# Antibody mutations at a tyrosine-centred site on ClpS

A loop tyrosine was the focal point of this site on the bacterial ATP-dependent Clp protease adapter protein ClpS, and the starting antibody Fv surrounded it with residues from both chains. All structures and binding outcomes below were computed rather than measured.

Target sequence: MSPDPHEDLGDVLTEPTQKTERPRMFKVLLHNDDYTTMEFVVGVLQRVFNKSVPEATRIMLNVHNRGVGVAGVYTAEVAETKIETVHSMAQADGFPLKCSMEPE

Starting Fv: VH: QITLKESGPTLVKPTQTLTLTCSFSGFSLSDDDVVVGWIRQPPGKALEWLALILSGDQKQHTTSLKTRLTISKDTSKNQVVLTMTNMDPVDTATYYCARDGSTTGRRRGGIDIWGQGTTVTVSS VL: ELVLTQPPSVSAAPGQKVTISCSGSSSKFALMEVSWYQQLPGTAPKLLIYDNNKRRSGIPDRFSGSKSGTSATLGITGLQTGDEADYYCGTRDKFSSEYVFGGGTELTVL

Predicted structure:
């Protein structure tokens, strides 16, 4: 009876194969509107997206000048959570600020 | 044809509450990007913005009158209602209902469609 | 807080050009867009110009708008007697969410 061939590296093919794929990344976008204050947008960028004051101001000006600004790049689940947080904060303060995501 | 029309009392006594209704046609508050507001103009004086309401039920009020103003909507009737408490003779003005042409996602402004206005006199 | 200042009155003869200024009390006005309104005697205001320099549909091209820094200008060429009206600038203050009107300018066509 030959040695059990399943004790060799053949069975290890499925186990040593590491799937080290990077997760799909998404840009989280803030959209301009005429009713949300600039100060609120800066506050969101600081509190939700951990931006410094200078960077939050730059992104806010992009939202104002271009109609849209990139708040950050995250995995799908993190991006969804941040979008929900932004919408909740905006609703609580009576602002129509919209936040979305798209593949990077 | 887009129209807005103000209705309500033309004479109010000091301390009373004013209720004005804006009835409109040619658009709906269930439509995207719809904003309706109120502006007043005392006789011979400048325009003064009062309040607005968005289709998402967000509301904004001029800071100086915020505690006296309430704005609400009835989408099924195509109406927006402004309530102003504790009326005083200085509140005598023509009150306009208007659609705000600004939209989310664009840098467009301007109050593009106005009602004819209703004159409210506050006097004992 | 934001105050928009306009001259109380301006005048010019038929066929001439007039400009009406609108100055913001705060440097923050440089970040805002201006609209212009015409109010003919006894009527509701009418939007002429929005987004600094865009004419509303149906407004003749002899009406124009511009904005630089904290100052905006309404220009009217080829003046007609039917242009006699009060003119208002207005903006949404992006720091307070309030809509602010200027004090108005009475245009007389002599």
């Amino acid at each position: 009876m030959s040695p059990d061939p399943h004790e060799d590296l053949g069975d290890v093919l499925t186990e040593p194969t590491q799937k080290t794929e990077r997760p799909r990344m998404f840009k989280v976008l803030l959209h301009n509107d005429d009713y949300t204050t600039m100060e609120f947008v800066v506050g969101v960028l600081q509190r939700v997206f951990n931006k410094s004051v200078p960077e939050a101001t730059r992104i806010m000006l992009n939202v104002h000048n271009r109609g849209v600004g990139v708040a950050g790049v995250y995995t799908a689940e993190v991006a969804e959570t941040k979008i929900e947080t932004v919408h909740s904060m905006a609703q609580a303060d009576g602002f129509p600020l919209k936040c979305s995501m798209e593949p990077e | 044809q887009i129209t807005l029309k103000e209705s309500g009392p033309t004479l109010v006594k000091p301390t009373q509450t004013l209720t004005l209704t804006c009835s409109f046609s040619g658009f709906s508050l269930s439509d995207d990007d719809v904003v309706v507001g109120w502006i007043r103009q005392p006789p011979g004086k400048a325009l003064e913005w009062l309040a607005l309401i968005l289709s998402g039920d967000q509301k904004q009020h001029t800071t100086s009158l915020k505690t006296r103003l309430t704005i609400s909507k009835d989408t099924s009737k195509n109406q927006v209602v402004l309530t102003m408490t504790n009326m005083d003779p200085v509140d005598t003005a023509t009150y306009y209902c208007a659609r705000d042409g600004s939209t989310t996602g664009r840098r467009r402004g301007g109050i593009d469609i106005w009602g004819q206005g209703t004159t409210v006199t506050v006097s004992s | 807080e934001l105050v928009l200042t306009q001259p109380p009155s301006v005048s010019a003869a038929p066929g001439q050009k007039v400009t009406i200024s609108c100055s913001g009390s705060s440097s923050k006005f440089a970040l805002m867009e201006v609209s212009w309104y015409q109010q003919l005697p006894g009527t509701a205001p009418k939007l002429l110009i929005y987004d600094n320099n865009k004419r509303r549909s149906g407004i003749p091209d002899r009406f124009s708008g511009s904005k630089s820094g904290t100052s905006a200008t309404l220009g009217i060429t080829g003046l007609q007697t039917g242009d006699e009206a009060d003119y208002y600038c207005g903006t949404r203050d992006k720091f307070s969410s309030e809509y602010v009107f200027g004090g108005g300018t009475e245009l007389t066509v002599l």

Antibody residues carry the prefix H: (heavy) or L: (light), with sequential numbering along each chain; target residues, such as the central Tyr35, have no prefix. Each mutant was built from and compared with the incumbent, the best design so far.

## 1. L:Ser97Phe

According to the prediction, L:Ser97Phe bound worse than the starting design and was discarded. In CDR-L3, serine had hydrogen-bonded to the Tyr35 backbone, whereas phenylalanine only grazed Tyr35 and Thr37. A bulky ring probably suited this polar backbone edge poorly.

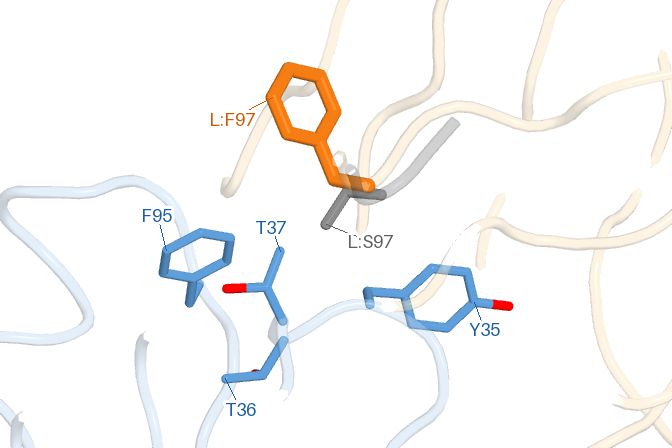
L:Ser97Phe near Tyr35, Thr37 and Phe95, with the old side chain gray, the new one orange and target residues blue. Dashes in these pictures mark polar contacts in a single prediction; the text follows the consensus of the predictions, so the two can differ.

## 2. H:Gly105Asn/L:Arg92Tyr/L:Ser97Gln

With H:Gly105Asn/L:Arg92Tyr/L:Ser97Gln, predicted affinity decreased, and the starting design stayed. H:Asn105 in CDR-H3 lost glycine's backbone hydrogen bond to Asn32. In CDR-L3, arginine's packing against Asp34 and Tyr35 dwindled to a marginal Asp34 contact, while L:Gln97 traded the Tyr35 bond for contact with Thr37. Heavy-chain contacts also shifted elsewhere, and no single mutation could be blamed.

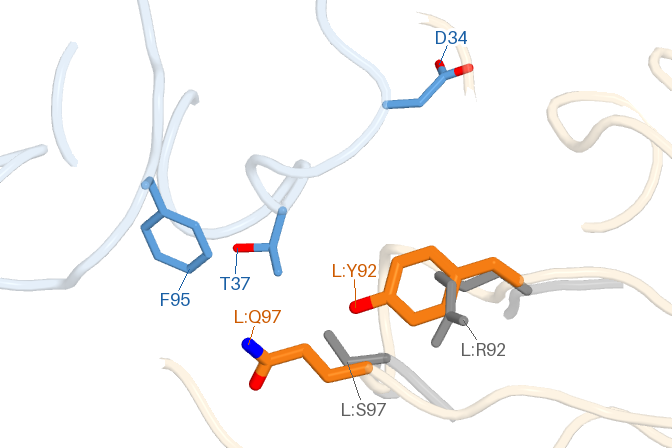
L:Ser97Gln and L:Arg92Tyr near Asp34, Thr37 and Phe95, with the old binder laid onto the new pose.

## 3. H:Asp100Phe

H:Asp100Phe raised predicted affinity and became the incumbent. This CDR-H3 aspartate had rested against Tyr35, yet phenylalanine hardly reached it. Hydrogen bonds formed from the H:Gly101 backbone to Tyr35, H:Gln58 to Gln91, and H:Gln60 to the Gly94 backbone, while L:Ser97 lost its bond. The benefit may have been indirect, arising from loop rearrangement or removal of a charge beside the ring.

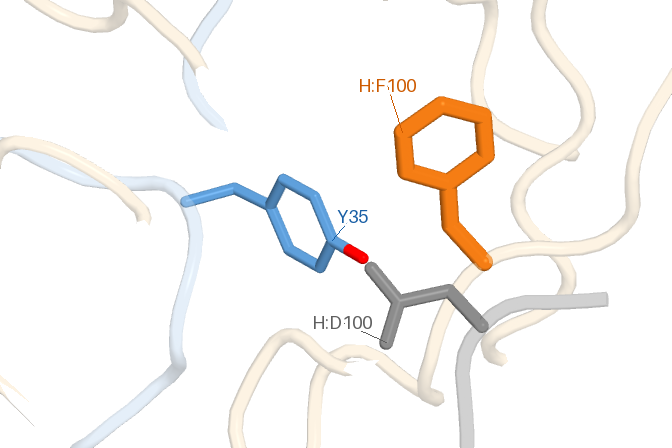
H:Asp100Phe beside Tyr35.

## 4. H:Gly109His

Introducing H:Gly109His left predicted affinity about the same, and it was not retained. Glycine had skimmed Asp34, and histidine found no stable partner, suggesting a peripheral CDR-H3 position. The bond from H:Gln60 to Gly94 disappeared at little apparent cost.

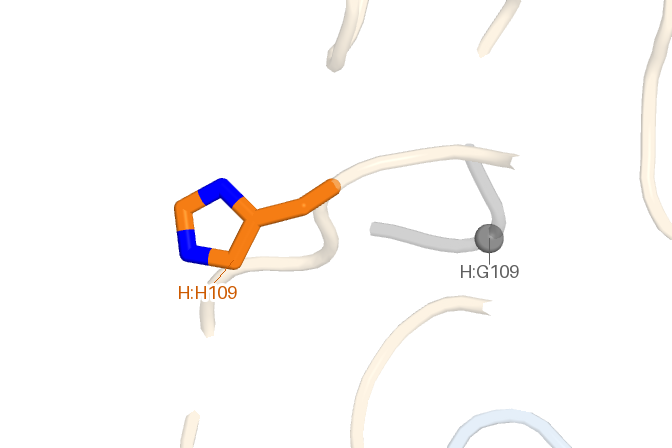
H:Gly109His, with the old binder laid onto the new pose and no target residue close enough to draw.

## 5. H:Leu54Lys/H:Lys59Val/H:Ser102Arg

The H:Leu54Lys/H:Lys59Val/H:Ser102Arg mutant was predicted to bind far worse and was dropped. In CDR-H2, H:Leu54 had lain against Pro96 and H:Lys59 had brushed Gly94; H:Ser102 in CDR-H3 had lightly touched Asp34 and Tyr35. The mutant could not be placed reliably, so its contacts were unknown. Putting a charge against nonpolar Pro96 was one plausible liability.

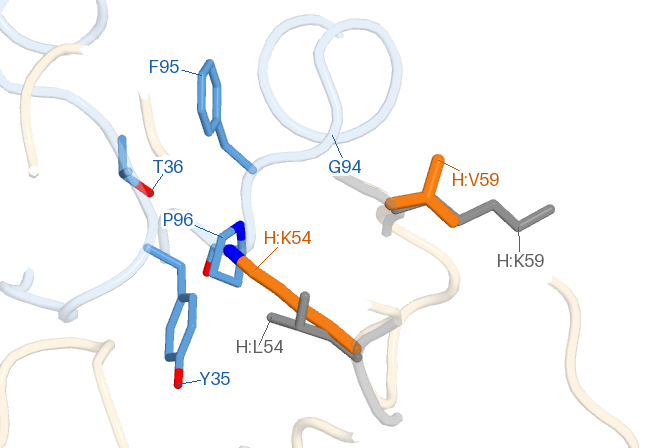
H:Leu54Lys and H:Lys59Val near Tyr35, Gly94, Phe95 and Pro96, with the mutant laid onto the earlier pose.

## 6. H:Asp57Leu/L:Lys94Leu

With H:Asp57Leu/L:Lys94Leu, computed affinity roughly matched that of the incumbent, which stayed. H:Leu57 in CDR-H2 lost aspartate's faint contact with Gln91. L:Leu94 in CDR-L3 gave up lysine's contact with His64 but preserved both the packing and the backbone hydrogen bond with Met38. Such a bond needs no particular side chain, which may explain the tolerance.

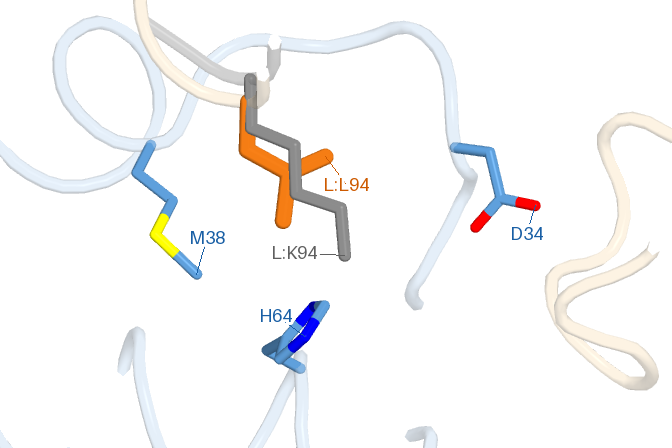
L:Lys94Leu beside Asp34, Met38 and His64.

## 7. H:Asp33Asn/L:Arg92Tyr

H:Asp33Asn/L:Arg92Tyr sharply lowered predicted affinity and was rejected. The CDR-H1 position made no lasting target contact with either side chain. L:Tyr92 lay against Asp34 and Tyr35, but hydrogen-bonded to the Tyr35 backbone where arginine had bonded to that of Asp34. Losing positive charge near Asp34 may have mattered, although the contacts did not explain so large a decline.

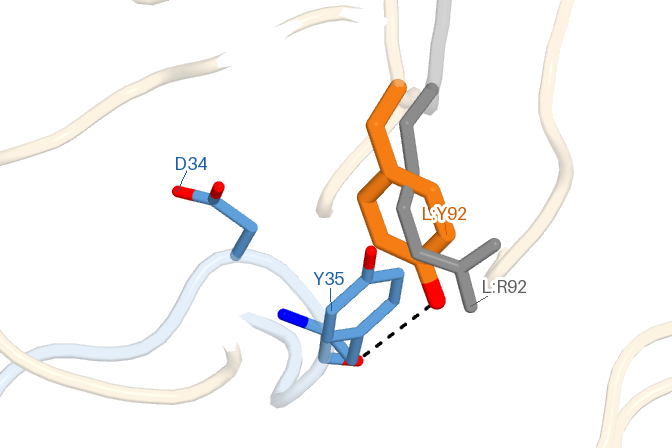
L:Arg92Tyr beside Asp34 and Tyr35.

## 8. H:Gln58Tyr/H:Gln60Arg/H:Thr103Ser

Introducing H:Gln58Tyr/H:Gln60Arg/H:Thr103Ser greatly reduced modelled affinity, leaving the incumbent in place. In CDR-H2, H:Gln58 had bonded to Gln91 and covered Gly94, Phe95 and Pro96, while H:Gln60 had bonded to the Tyr35 and Gly94 backbones. H:Thr103 in CDR-H3 had paired with the Asp34 backbone and contacted Tyr35 and Pro96. No dependable pose emerged, so crowding in CDR-H2 and loss of threonine's methyl group remained only possible causes.

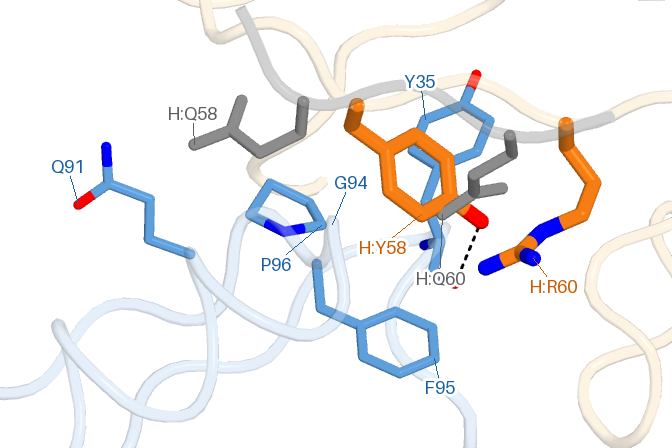
H:Gln58Tyr and H:Gln60Arg near Tyr35, Gln91, Gly94, Phe95 and Pro96.

## 9. H:Asp57Ser

According to the prediction, H:Asp57Ser bound much like the incumbent and was not adopted. Only the slight contact with Gln91 vanished. Together with the earlier leucine substitution, this suggested that the aspartate contributed little.

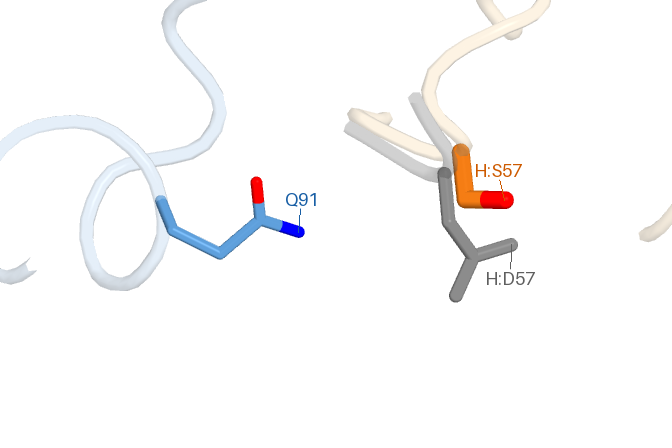
H:Asp57Ser near Gln91.

## 10. H:Ser102Val/L:Arg92Trp

With H:Ser102Val/L:Arg92Trp, predicted affinity fell, and the pair was discarded. Valine lost serine's light contacts with Asp34 and Tyr35. Tryptophan preserved the Asp34 backbone bond and Tyr35 packing, though not arginine's charge. Elsewhere, H:Gln60 lost its bond to Tyr35 and H:Thr103 its packing there, suggesting a looser fit around the tyrosine.

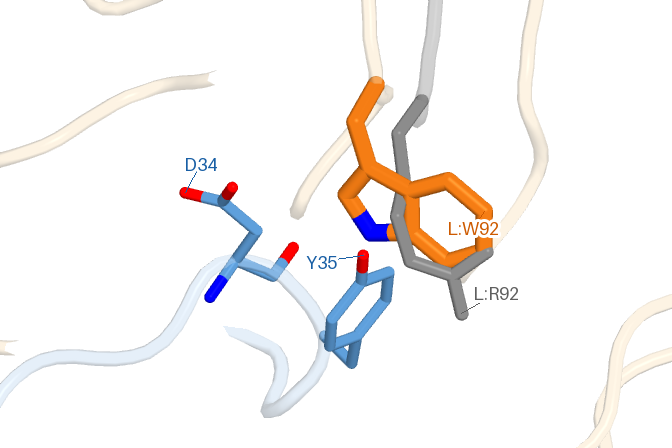
L:Arg92Trp beside Asp34 and Tyr35.

## 11. H:Gly101Met/L:Arg92Ile

H:Gly101Met/L:Arg92Ile lowered computed affinity and was not kept. Methionine in CDR-H3 merely brushed Tyr35, where the glycine backbone had made a hydrogen bond. Isoleucine rested against Asp34 and Tyr35 but could not reproduce arginine's bond, and H:Gln60 also lost its bonds. New contacts from H:Thr103 and H:Gly105 apparently did not compensate.

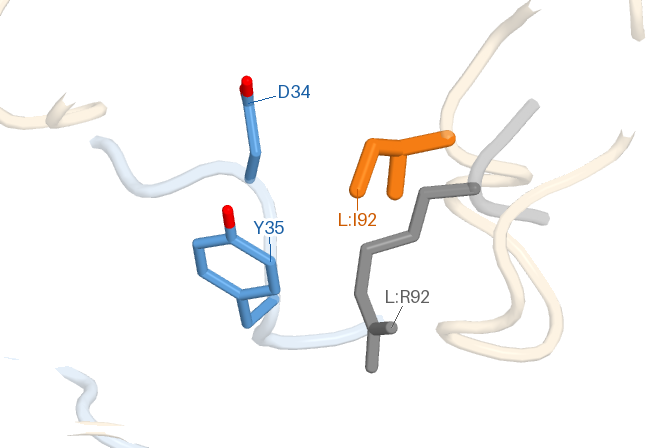
L:Arg92Ile beside Asp34 and Tyr35.

## 12. H:Gly105His

Introducing H:Gly105His kept predicted affinity about level, so the incumbent stood. Glycine had scarcely touched Asp34, whereas histidine settled against Asn32 and Gly67. The position seemed to have room for a larger side chain, but this added packing brought no clear gain.

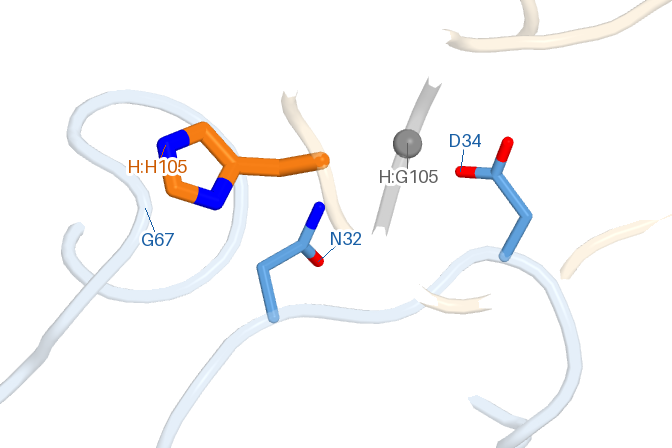
H:Gly105His near Asn32, Asp34 and Gly67.

## 13. H:Thr103Lys/L:Arg92Phe/L:Lys94Tyr

The H:Thr103Lys/L:Arg92Phe/L:Lys94Tyr mutant was predicted to bind far worse and was rejected. H:Thr103 and L:Arg92 had both held the Asp34 backbone and flanked Tyr35, while L:Lys94 had engaged Met38 and His64. The new pose was too uncertain to interpret, but altering these central positions together probably disrupted the fit.

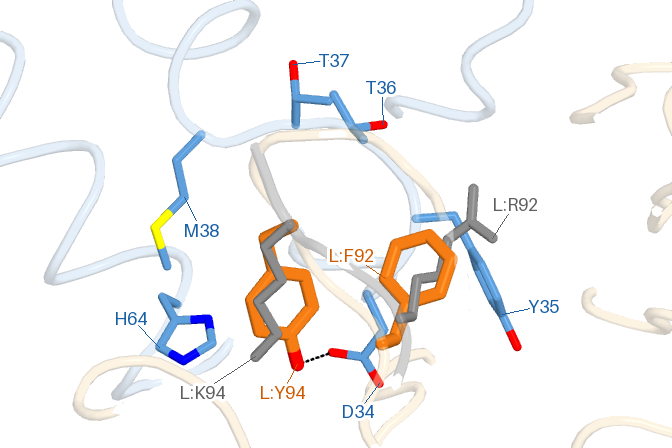
L:Lys94Tyr and L:Arg92Phe near Asp34, Tyr35, Met38 and His64.

## 14. H:Gln60Phe/H:Gly105Arg/L:Ser97Thr

With H:Gln60Phe/H:Gly105Arg/L:Ser97Thr, predicted affinity increased, and all three mutations were carried forward. H:Phe60 exchanged glutamine's hydrogen bonds for packing against the target's Phe95. H:Arg105 reached Gly67 and bonded to the Arg66 backbone, while L:Thr97 remained marginal, near Thr37 and Phe95. Aromatic pairing and arginine's long reach as a hydrogen-bond donor were both plausible benefits, but neither was isolated.

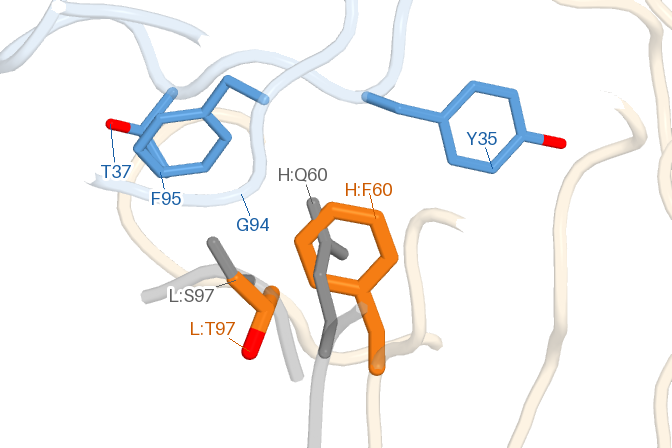
H:Gln60Phe and L:Ser97Thr near Tyr35, Thr37, Gly94 and Phe95.

## 15. H:Leu52Tyr/H:Gly101Asp/L:Phe95Ser

H:Leu52Tyr/H:Gly101Asp/L:Phe95Ser cut predicted affinity steeply and was dropped. H:Tyr52 in CDR-H2 maintained leucine's contact with Tyr35, but H:Asp101 lost the backbone bond to it. In CDR-L3, L:Ser95 replaced packing against Met38 and Glu39 with a hydrogen bond to Glu39. Uncovering Met38 and adding negative charge near an acidic loop may have outweighed a new salt bridge between L:Lys28 and Glu39.

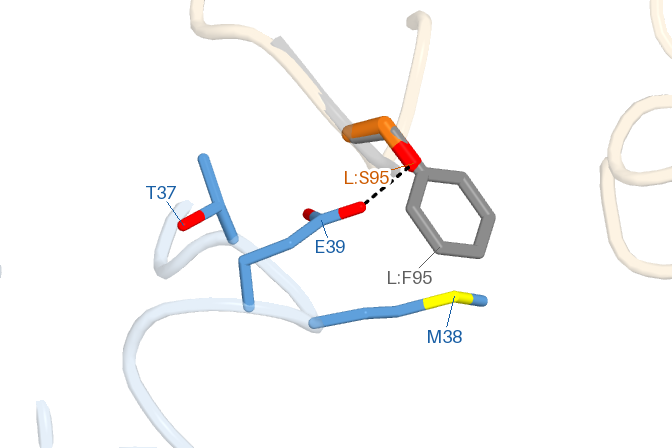
L:Phe95Ser beside Thr37, Met38 and Glu39.

## 16. L:Met32Tyr/L:Arg56Leu

Introducing L:Met32Tyr/L:Arg56Leu raised predicted affinity, and both mutations were retained. In CDR-L1, methionine had lacked a stable contact, whereas tyrosine packed against Met38, a favorable partner for aromatic rings. The CDR-L2 position had no persistent contact before or after. H:Arg108 also gained packing against Asp34, and L:Arg92 a bond to its backbone. The tyrosine seemed the likelier contributor, although it was not tested alone.

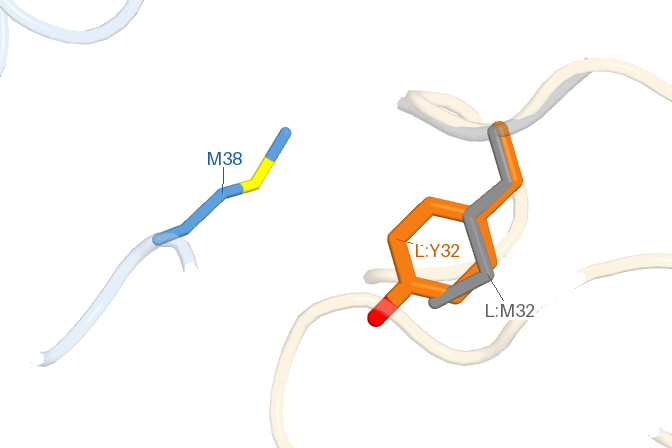
L:Met32Tyr beside Met38.

## Final design and target preferences

Mutant 16 was the best overall and was predicted to bind far better than the start, with a confidently modelled interface. It carried H:Gln60Phe/H:Asp100Phe/H:Gly105Arg/L:Met32Tyr/L:Arg56Leu/L:Ser97Thr.

Final Fv: VH: QITLKESGPTLVKPTQTLTLTCSFSGFSLSDDDVVVGWIRQPPGKALEWLALILSGDQKFHTTSLKTRLTISKDTSKNQVVLTMTNMDPVDTATYYCARFGSTTRRRRGGIDIWGQGTTVTVSS VL: ELVLTQPPSVSAAPGQKVTISCSGSSSKFALYEVSWYQQLPGTAPKLLIYDNNKRLSGIPDRFSGSKSGTSATLGITGLQTGDEADYYCGTRDKFSTEYVFGGGTELTVL

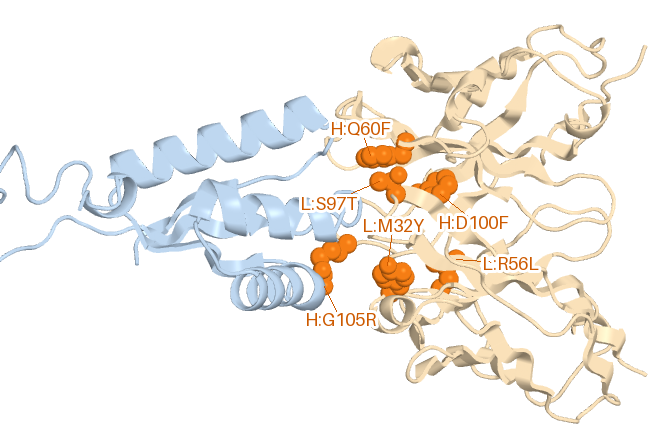
The final complex, with the target pale blue, the binder pale orange and side chains that differ from the start as orange spheres.

The predictions favored a largely nonpolar enclosure for Tyr35, formed by H:Val35, H:Leu52, H:Leu54 and H:Thr103, with a backbone hydrogen bond from H:Gly101. Nearby H:Asp100Phe was the only mutation shown to improve predicted affinity on its own. Aromatic side chains appeared to suit the flanking hydrophobic patches: H:Phe60 joined H:Gln58 against Phe95, while L:Tyr32 and L:Phe95 covered Met38 alongside L:Leu31 and L:Lys94.

The polar region appeared to favor long, basic hydrogen-bond donors, with L:Arg92 and H:Arg108 at Asp34, and H:Arg105 reaching Asn32 and the His64 and Asn65 backbones. Every mutant replacing L:Arg92, H:Gly101, H:Ser102 or H:Thr103 lost predicted affinity, although each carried other mutations. The predictions therefore favored preserving those residues, keeping Met38 covered, and avoiding a bulky ring in place of L:Thr97.